# Reading an antibody interface on a CBS domain-containing protein

The surface covered by this antibody Fv combines exposed hydrophobic side chains, charged loops and one face of a helix. It belongs to a CBS domain-containing protein from Pseudomonadaceae. All structures here are computed, as is every judgment of whether a substitution strengthens, weakens or preserves binding; nothing is measured.

Target sequence: MKSVAEILRAKSHTHLFGVEPTTTVLEAALLMAEKDIGALVVMQGGELVGIVTERDFVRRVAALERSAYATTIEEVMTSNLFVVTPRDSNQYCMQLMTEKNLRHLPVLDNGKLVGLLSIRDLVRDITAEQESLIQHLEQYIRGA

Starting design: VH: EVQLVESGGGLVQPGGSLRLSCAASGFTFSDYDMSWVRQAPGKGLEWVSLITDSGETSYADSVKGRFIISRDNSKNTLYLQMNSLRAEDTAVYYCARAEGSKYMDVWGQGTTVTVSS VL: DIQLTQSPSFLSASVGDRVTITCRASQGIFNLLAWYQQKPGKAPKLLIYGASILQSGVPSRFSGSGSGTEFKLTISSLQPEDFATYYCQQYYSSSGVTFGQGTRLEIK

Here is the predicted structure of the unmutated complex.
């Protein structure tokens, strides 16, 4: 069973990008496009205060016909956050995502933000474990 | 089954020293953070100290400089060296395993320390 | 230090009642909160972690909610074996763990 720390290391090279609550939706969208990412953390004074995703822009800006350069991130971000730590298991993360209907989990290490997990990251890890188990079982059957 | 068994409690004079031990079994001890939590008679739970799987330690302010947490992974044993004991250190001391983070998913039954003149 | 304040400190209720215990943190701790049950003369038992995730083997009548600064433990239908003291615990702080002062639940 892999830990969050192991999953983050396997992600390798993905920088964690953030914005401030006063950042406009347009500025955030441009950052997402430039970096080819679908989510940003929202930081204020060094503290994690929110998360914003492309899905939030569709649902809370475009669908409501709001202006991207007049709307701020704090107006559309998710601020009631659920987090995990580097020592938490992938199973715990999946359970938390399922029970709270979450697609991203910020990772805090002793109060400091160290990463962001997506449901895609967790599914990719679980699928790799299942494929490895299947391959070992097939080898055992054929090698017998 | 996962088990934690504390030992080393007893009666000690103020200013004295005592060493608690916690024998762990049923899991890979070296993979977990470990903690001591105490409870004075009729009182609530008070965290005392924690040691990570890598050996980093932390202490409650009430025990800093007097108590030393340690572990011996080759013996699957957690220790608490208690020095300069005071009457307010009288409590049941629990050994606990930290799961994933610093919440405690397995607890021992505790060992009693009494500090009295 | 992060202070946790539970309310009420004492609660008396009947079998079958729905009871709720509140824990308030002195600062935001996200969902990094656990709940414990302790029966007289016994070690604490983990009930809930991550504010809302039920520990294996804990009856489904127990549930947890909240994030940030306010958290609740709910027992949906109180049973005689639920007589105990309940503690919340934060694990957000790098400087250490703290517990709430406890809530003693007595069953009539």
């Amino acid at each position: 069973m892999k830990s969050v720390a192991e999953i983050l290391r396997a992600k390798s090279h993905t920088h964690l990008f953030g914005v401030e609550p006063t950042t406009t939706v347009l500025e955030a969208a441009l950052l997402m496009a430039e970096k080819d990412i679908g989510a940003l953390v929202v930081m204020q004074g060094g503290e994690l205060v929110g998360i914003v995703t492309e899905r939030d822009f569709v649902r809370r800006v475009a669908a409501l016909e709001r202006s991207a350069y007049a709307t701020t991130i704090e107006e559309v971000m998710t601020s009631n956050l659920f987090v995990v730590t580097p020592r938490d298991s992938n199973q715990y993360c999946m359970q938390l995502m399922t029970e709270k209907n979450l697609r991203h989990l910020p990772v805090l290490d002793n109060g400091k933000l160290v990463g962001l997990l997506s449901i895609r990251d967790l599914v990719r890890d679980i699928t790799a474990e299942q494929e490895s188990l299947i391959q070992h079982l097939e080898q055992y059957i054929r090698g017998a | 089954e996962v088990q934690l068994v504390e030992s080393g409690g007893g009666l000690v004079q103020p200013g004295g020293s005592l060493r608690l031990s916690c024998a762990a079994s049923g899991f890979t001890f070296s993979d977990y953070d470990m903690s001591w939590v105490r409870q004075a008679p009729g009182k609530g739970l008070e965290w005392v100290s924690l040691i990570t799987d890598s050996g980093e330690t932390s202490y409650a302010d009430s025990v800093k400089g007097r108590f030393i947490i340690s572990r011996d992974n080759s013996k699957n044993t957690l220790y608490l060296q208690m020095n300069s004991l005071r009457a307010e250190d009288t409590a049941v001391y629990y050994c606990a395993r930290a799961e994933g983070s610093k919440y405690m998913d397995v607890w021992g039954q505790g060992t009693t320390v009494t500090v009295s003149s | 230090d992060i202070q946790l304040t539970q309310s009420p400190s004492f609660l008396s209720a009947s079998v079958g009642d729905r009871v709720t215990i509140t824990c308030r943190a002195s600062q935001g701790i996200f969902n990094l909160l656990a709940w414990y049950q302790q029966k007289p003369g016994k070690a604490p038992k983990l009930l809930i972690y991550g504010a809302s995730i039920l520990q294996s083997g804990v009856p489904s009548r127990f549930s947890g909610s909240g994030s940030g600064t306010e958290f609740k433990l709910t027992i949906s239908s109180l049973q005689p074996e639920d007589f105990a003291t309940y503690y919340c615990q934060q694990y957000y702080s790098s400087s250490g763990v703290t517990f709430g002062q406890g809530t003693r639940l007595e069953i009539k």

Numbering is sequential along each chain, with no antibody scheme applied. Binder residues are marked VH or VL.

In the starting model, VH D33 and VH D53 form salt bridges with target R87. VL F30 rests against target L48, L81, V83 and L108, while VL Y49 and VL I53 meet the helix carrying target Y92. Each candidate is built from and compared with the best design so far, called the reference.

## 1. VH D33R/VL S52E

Does binding survive VH D33R/VL S52E intact?

Prediction: No, it weakens sharply.

In CDR-H1, VH D33R replaces a salt-bridge partner of target R87 with a like charge, which plausibly repels it. VL S52, in CDR-L2, only grazes target E99 and K100, so a glutamate there could meet either charge. The candidate has no reliable pose, and the substitutions' effects cannot be separated.

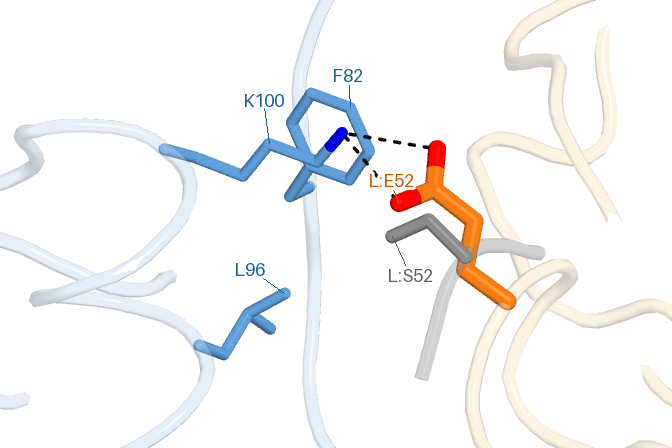
VL S52E near target F82, L96 and K100, with the old side chain in gray, the new one in orange and target residues in blue. Each close-up shows one of several predicted models, with close polar atoms joined by dashes; some don't hold up in repeat predictions, and the text doesn't count them.

## 2. VH D31E/VL Y92E

What is the verdict on VH D31E/VL Y92E: tighter, looser or the same?

Prediction: Much looser.

VH D31, in CDR-H1, lies at the fringe of target R87, and glutamate keeps its charge. VL Y92E is more drastic, swapping a CDR-L3 ring that rests on target G111 for a carboxylate. Lost packing is a reasonable suspect, though no dependable pose emerges to check it.

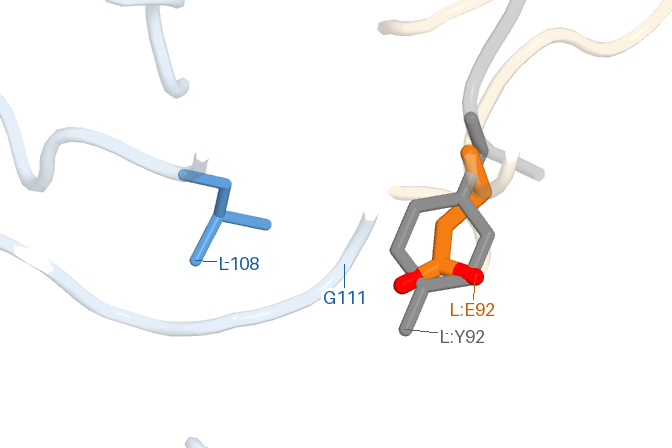
VL Y92E beside target L108 and G111.

## 3. VH D31S/VL I53K

What is VH D31S/VL I53K likely to do to binding?

Prediction: Likely diminish it greatly.

VL I53, in CDR-L2, sits against target Y92, Q95 and L96, a largely nonpolar spot that may tolerate a charged lysine poorly. VH D31S also removes a negative charge near target R87. Either could contribute to the uncertain placement of this candidate.

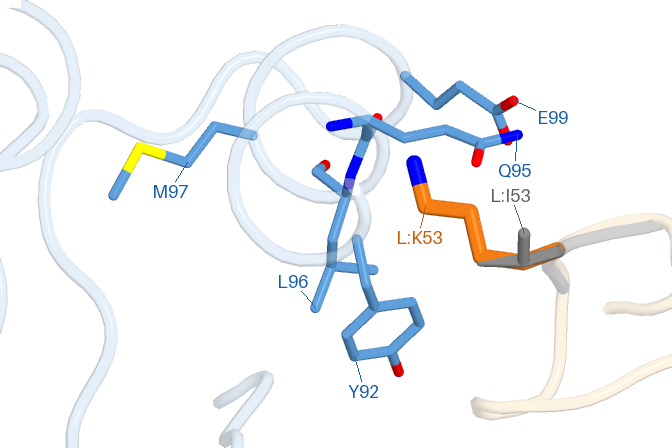
VL I53K laid onto the reference pose, with target Y92, Q95, L96, M97 and E99.

## 4. VL S94Q

How does VL S94Q affect affinity for the target?

Prediction: Affinity decreases.

VL S94, in CDR-L3, scarcely reaches target N110. With glutamine, the position packs against that residue and makes a backbone hydrogen bond to it. These added contacts do not explain the decline, although restraining a long, flexible side chain may carry a cost.

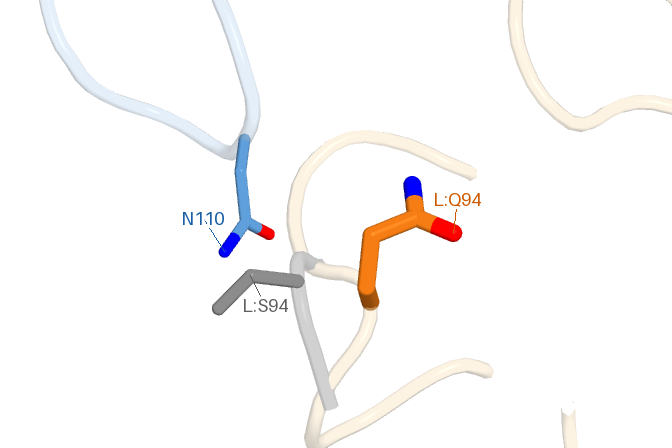
VL S94Q next to target N110.

## 5. VH S101G/VL G50E

We need a binder at least as good as the reference. Does VH S101G/VL G50E clear that bar?

Prediction: No, it falls far short.

VH S101, in CDR-H3, lightly touches target R87, and glycine may make that loop floppier. VL G50, in CDR-L2, just brushes target Y92, but glycine can mark a place with no room for a side chain. Crowding by glutamate is possible, though the model settles on no clear pose.

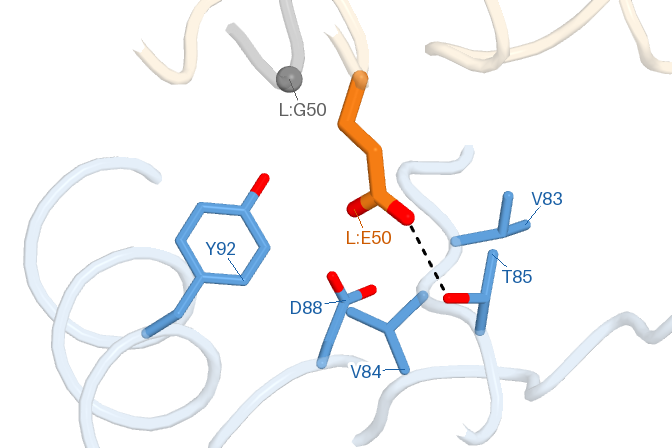
VL G50E among target V83, V84, T85, D88 and Y92.

## 6. VH G100Q/VL Y92S

Is VH G100Q/VL Y92S an improvement on the reference?

Prediction: No, a large step backward.

VH G100Q adds bulk to CDR-H3 at the edge of target R87, while VL Y92S removes the ring lying on target G111. No trustworthy pose results. Candidate 2 also loses this ring, which suggests that it matters, but each case includes another substitution.

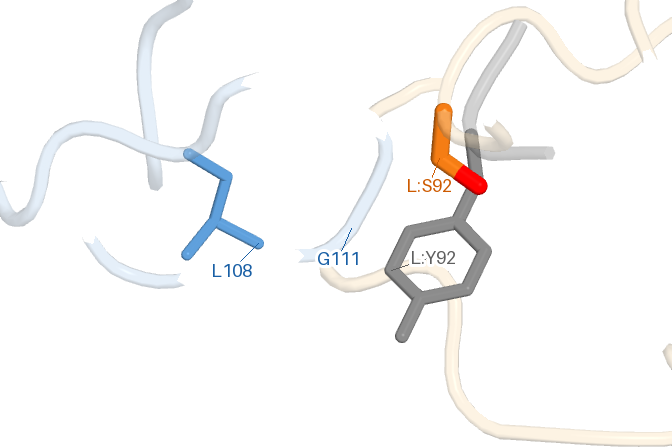
VL Y92S beside target L108 and G111.

## 7. VH Y103R/VL I53F

Does binding hold up under VH Y103R/VL I53F?

Prediction: Yes, and it improves.

VH Y103, in CDR-H3, has no lasting contact with the target, whereas arginine forms a salt bridge with target D88. VL F53 retains the packing on target Y92, Q95 and L96 and extends it to E99. Elsewhere, VH S101 now meets target T85, and VL Y92 gains a backbone-to-backbone hydrogen bond with target G111.

Charge pairing and broader helix coverage could both help. This candidate becomes the reference.

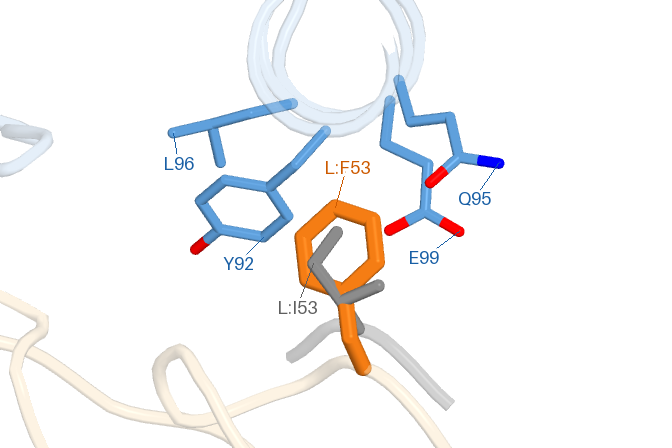
VL I53F against target Y92, Q95, L96 and E99.

## 8. VL N31V

Tighter, looser or the same with VL N31V?

Prediction: Far looser.

VL N31, in CDR-L1, packs against target F82 and hydrogen-bonds to the backbone of target V83. Valine's side chain cannot make that bond, and the candidate lacks a convincing pose. Even among hydrophobic neighbors, an exposed stretch of backbone appears to need a polar partner.

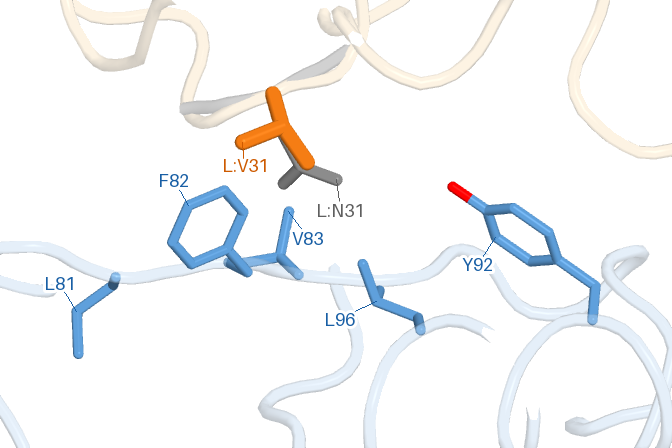
VL N31V laid onto the reference pose, with target L81, F82, V83, Y92 and L96.

## 9. VL S94T

What should we expect VL S94T to do to binding?

Prediction: Likely enhance it.

In the current reference, VL S94 already hydrogen-bonds to target N110, including through the backbone. Threonine preserves this bonding and adds packing against the same residue. Its extra methyl group seems to fill space while keeping the hydroxyl, unlike the longer glutamine tried on the starting design. This candidate is the new reference.

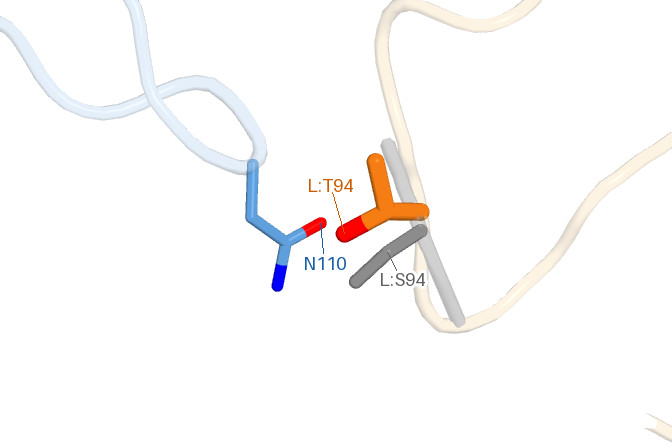
VL S94T next to target N110.

## 10. VH T52Y/VL S52D

What effect does VH T52Y/VL S52D have on affinity?

Prediction: Affinity drops.

VH T52, in CDR-H2, makes no consistent contact, but tyrosine there packs on target R87, as VH D33 now does too. VL D52 turns a glancing contact with target K100 into a salt bridge. These gains leave the result unexplained; one possibility is that the new pairings do not repay the cost of shedding water.

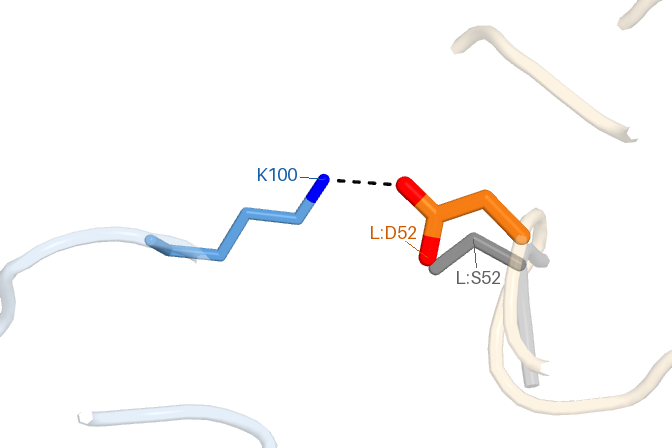
VL S52D beside target K100.

## 11. VL S52D/VL S95D

Does VL S52D/VL S95D at least match the reference?

Prediction: No, it falls short.

VL D52 again pairs with target K100. In CDR-L3, VL D95 only skims target N110, as the serine does, so it adds charge without an evident partner. Aspartate at VL 52 is never tested alone, but its salt bridge brings no net predicted gain in either combination.

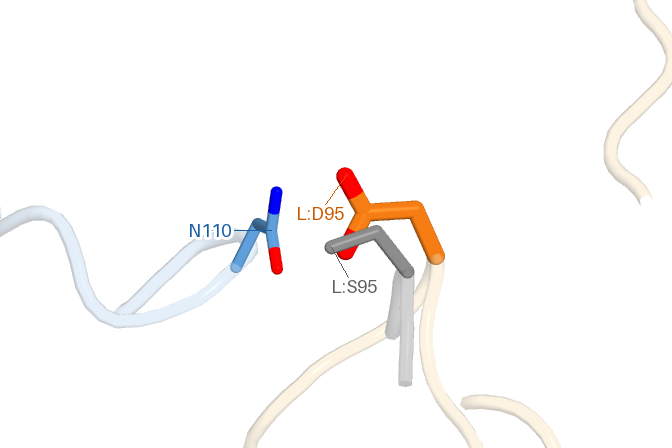
VL S95D near target N110.

## 12. VL G50W/VL Y92T

Would VL G50W/VL Y92T improve on the reference?

Prediction: No, it is a major setback.

VL G50W puts the largest side chain where glycine barely meets target Y92. VL Y92T gives up a ring that now packs on target L108 and G111, at a position that also bonds to the G111 backbone. The model cannot place this variant confidently, perhaps because one site is overfilled and the other underfilled.

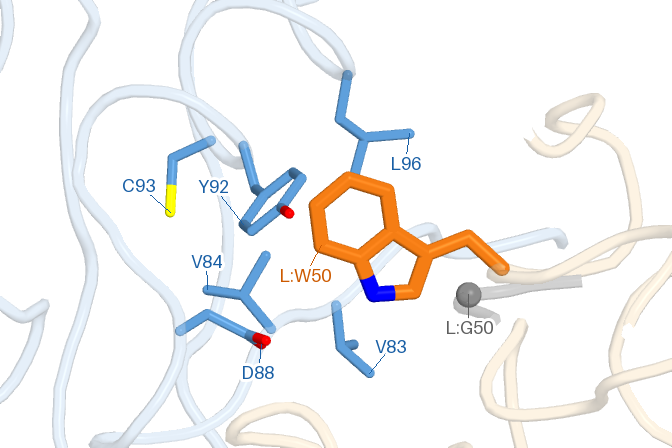
VL G50W among target V83, V84, D88, Y92, C93 and L96.

## 13. VH K102Y/VL F53H

Does binding come through VH K102Y/VL F53H intact?

Prediction: Yes, and it gets stronger.

VL H53 keeps a ring against target Y92 and Q95 and adds a hydrogen bond to Q95, while giving up packing on target L96 and E99. VH S101 also loses its packing on target T85. At VH 102, in CDR-H3, neither lysine nor tyrosine holds a steady target contact.

The new hydrogen bond may outweigh the lost packing, but an indirect effect of VH K102Y is also possible. Both substitutions enter the reference.

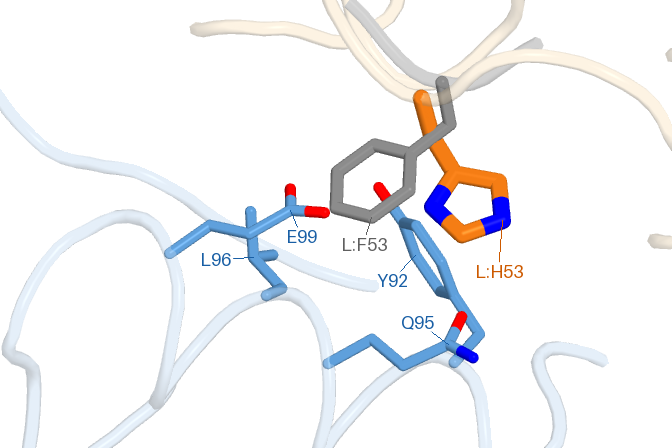
VL F53H against target Y92, Q95, L96 and E99.

## 14. VH D53G/VL G50N

Is binding tighter, looser or unchanged with VH D53G/VL G50N?

Prediction: Considerably looser.

VH D53G removes a CDR-H2 salt bridge to target R87, and VL G50N adds a side chain near target Y92. Either might explain the absence of a credible pose. Glutamate, tryptophan and asparagine at VL 50 all accompany large predicted losses, though always alongside another change.

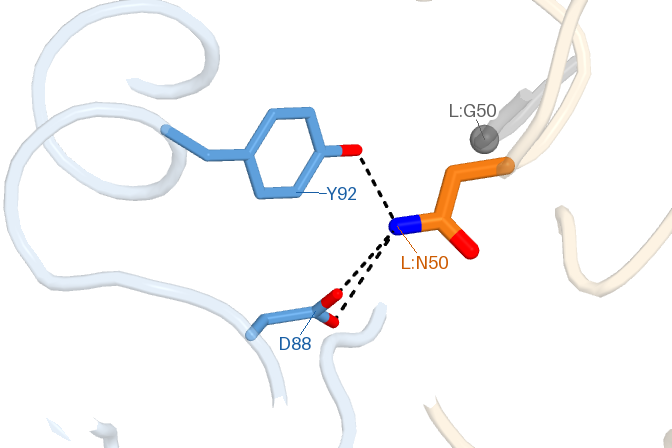
VL G50N near target D88 and Y92.

## 15. VL N31Y

How is VL N31Y likely to change binding?

Prediction: Likely reduce it severely.

Tyrosine might seem a good match for target F82, but it replaces the compact amide that bonds to the target V83 backbone. Its hydroxyl probably sits too far out to take over. As with valine, no well-defined pose remains, pointing to a need for both small size and hydrogen bonding.

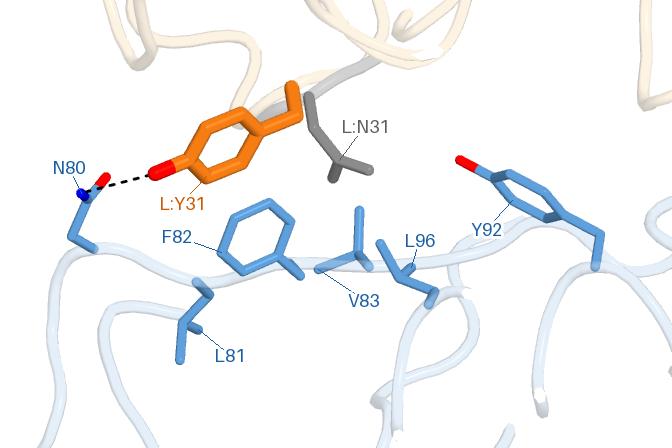
VL N31Y among target N80, L81, F82, V83, Y92 and L96.

## 16. VL L32F/VL H53W

What happens to affinity with VL L32F/VL H53W?

Prediction: Affinity falls steeply.

VL L32, in CDR-L1, fits against target V83 and T85, while VL H53 packs on target Y92 and Q95 and bonds to the latter. Both replacements are bulkier and may crowd surfaces already in contact. Without a reliable pose, this remains an inference.

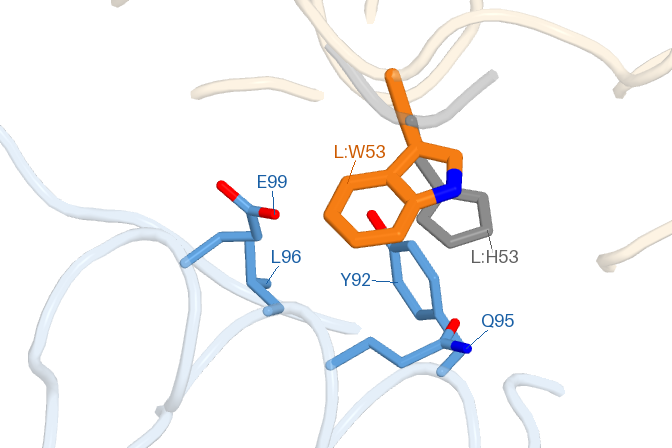
VL H53W against target Y92, Q95, L96 and E99.

## 17. VH R103Y

Does VH R103Y meet the bar set by the reference?

Prediction: No, it comes in below it.

Restoring the original tyrosine reduces the salt bridge with target D88 to a faint touch. Because this substitution stands alone, it supports a contribution from the arginine, which first appeared together with VL I53F.

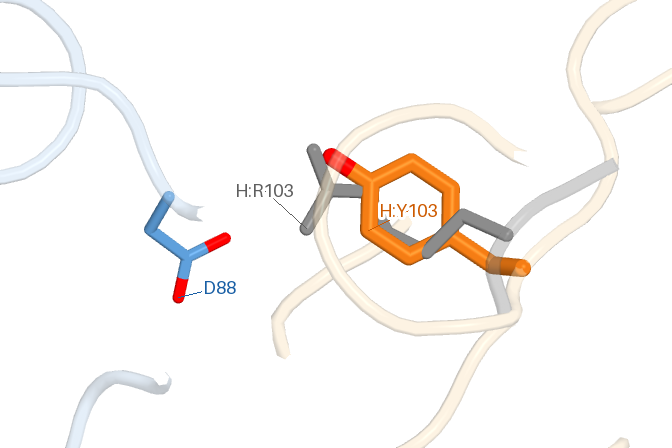
VH R103Y beside target D88.

## The best design

Candidate 13 is the best overall, carrying VH K102Y/Y103R and VL I53H/S94T relative to the start. It is predicted to bind far better than the starting design, with a confidently modelled interface.

Final sequence: VH: EVQLVESGGGLVQPGGSLRLSCAASGFTFSDYDMSWVRQAPGKGLEWVSLITDSGETSYADSVKGRFIISRDNSKNTLYLQMNSLRAEDTAVYYCARAEGSYRMDVWGQGTTVTVSS VL: DIQLTQSPSFLSASVGDRVTITCRASQGIFNLLAWYQQKPGKAPKLLIYGASHLQSGVPSRFSGSGSGTEFKLTISSLQPEDFATYYCQQYYSTSGVTFGQGTRLEIK

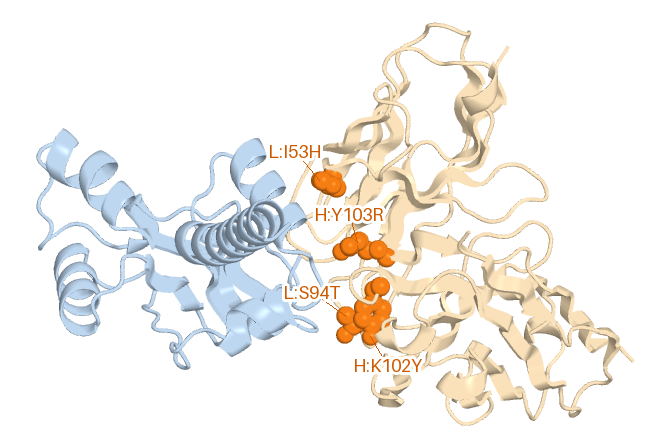
The whole final complex, with the target in pale blue, the binder in pale orange and side chains that differ from the start as orange spheres.

## What this target wants

The predictions favor complementary charges along the target's R87 and D88 loop: aspartates at VH 33 and VH 53, and arginine at VH 103. In the final model, VH S101 also hydrogen-bonds to target R87.

On the hydrophobic patch, they favor retaining VL F30 and VL L32, with VL N31 supplying a compact amide for the target V83 backbone. Framework residues take part too, with VL Y49 against target Y92 and VL S67 bonding to target N80.

Against the helix, the favored designs carry a modest ring at VL 53, with histidine able to bond to target Q95. Near target L108, N110 and G111, they keep an aromatic side chain at VL 92 and a small, hydroxyl-bearing threonine at VL 94.

The clearest changes to avoid are valine or tyrosine at VL 31, glutamine at VL 94 and a return to tyrosine at VH 103. Paired substitutions also argue, less directly, against filling in VL G50, removing the VL Y92 ring, enlarging VL 32, placing lysine or tryptophan at VL 53, or adding an acid at VL 52. A new contact alone does not guarantee better predicted binding.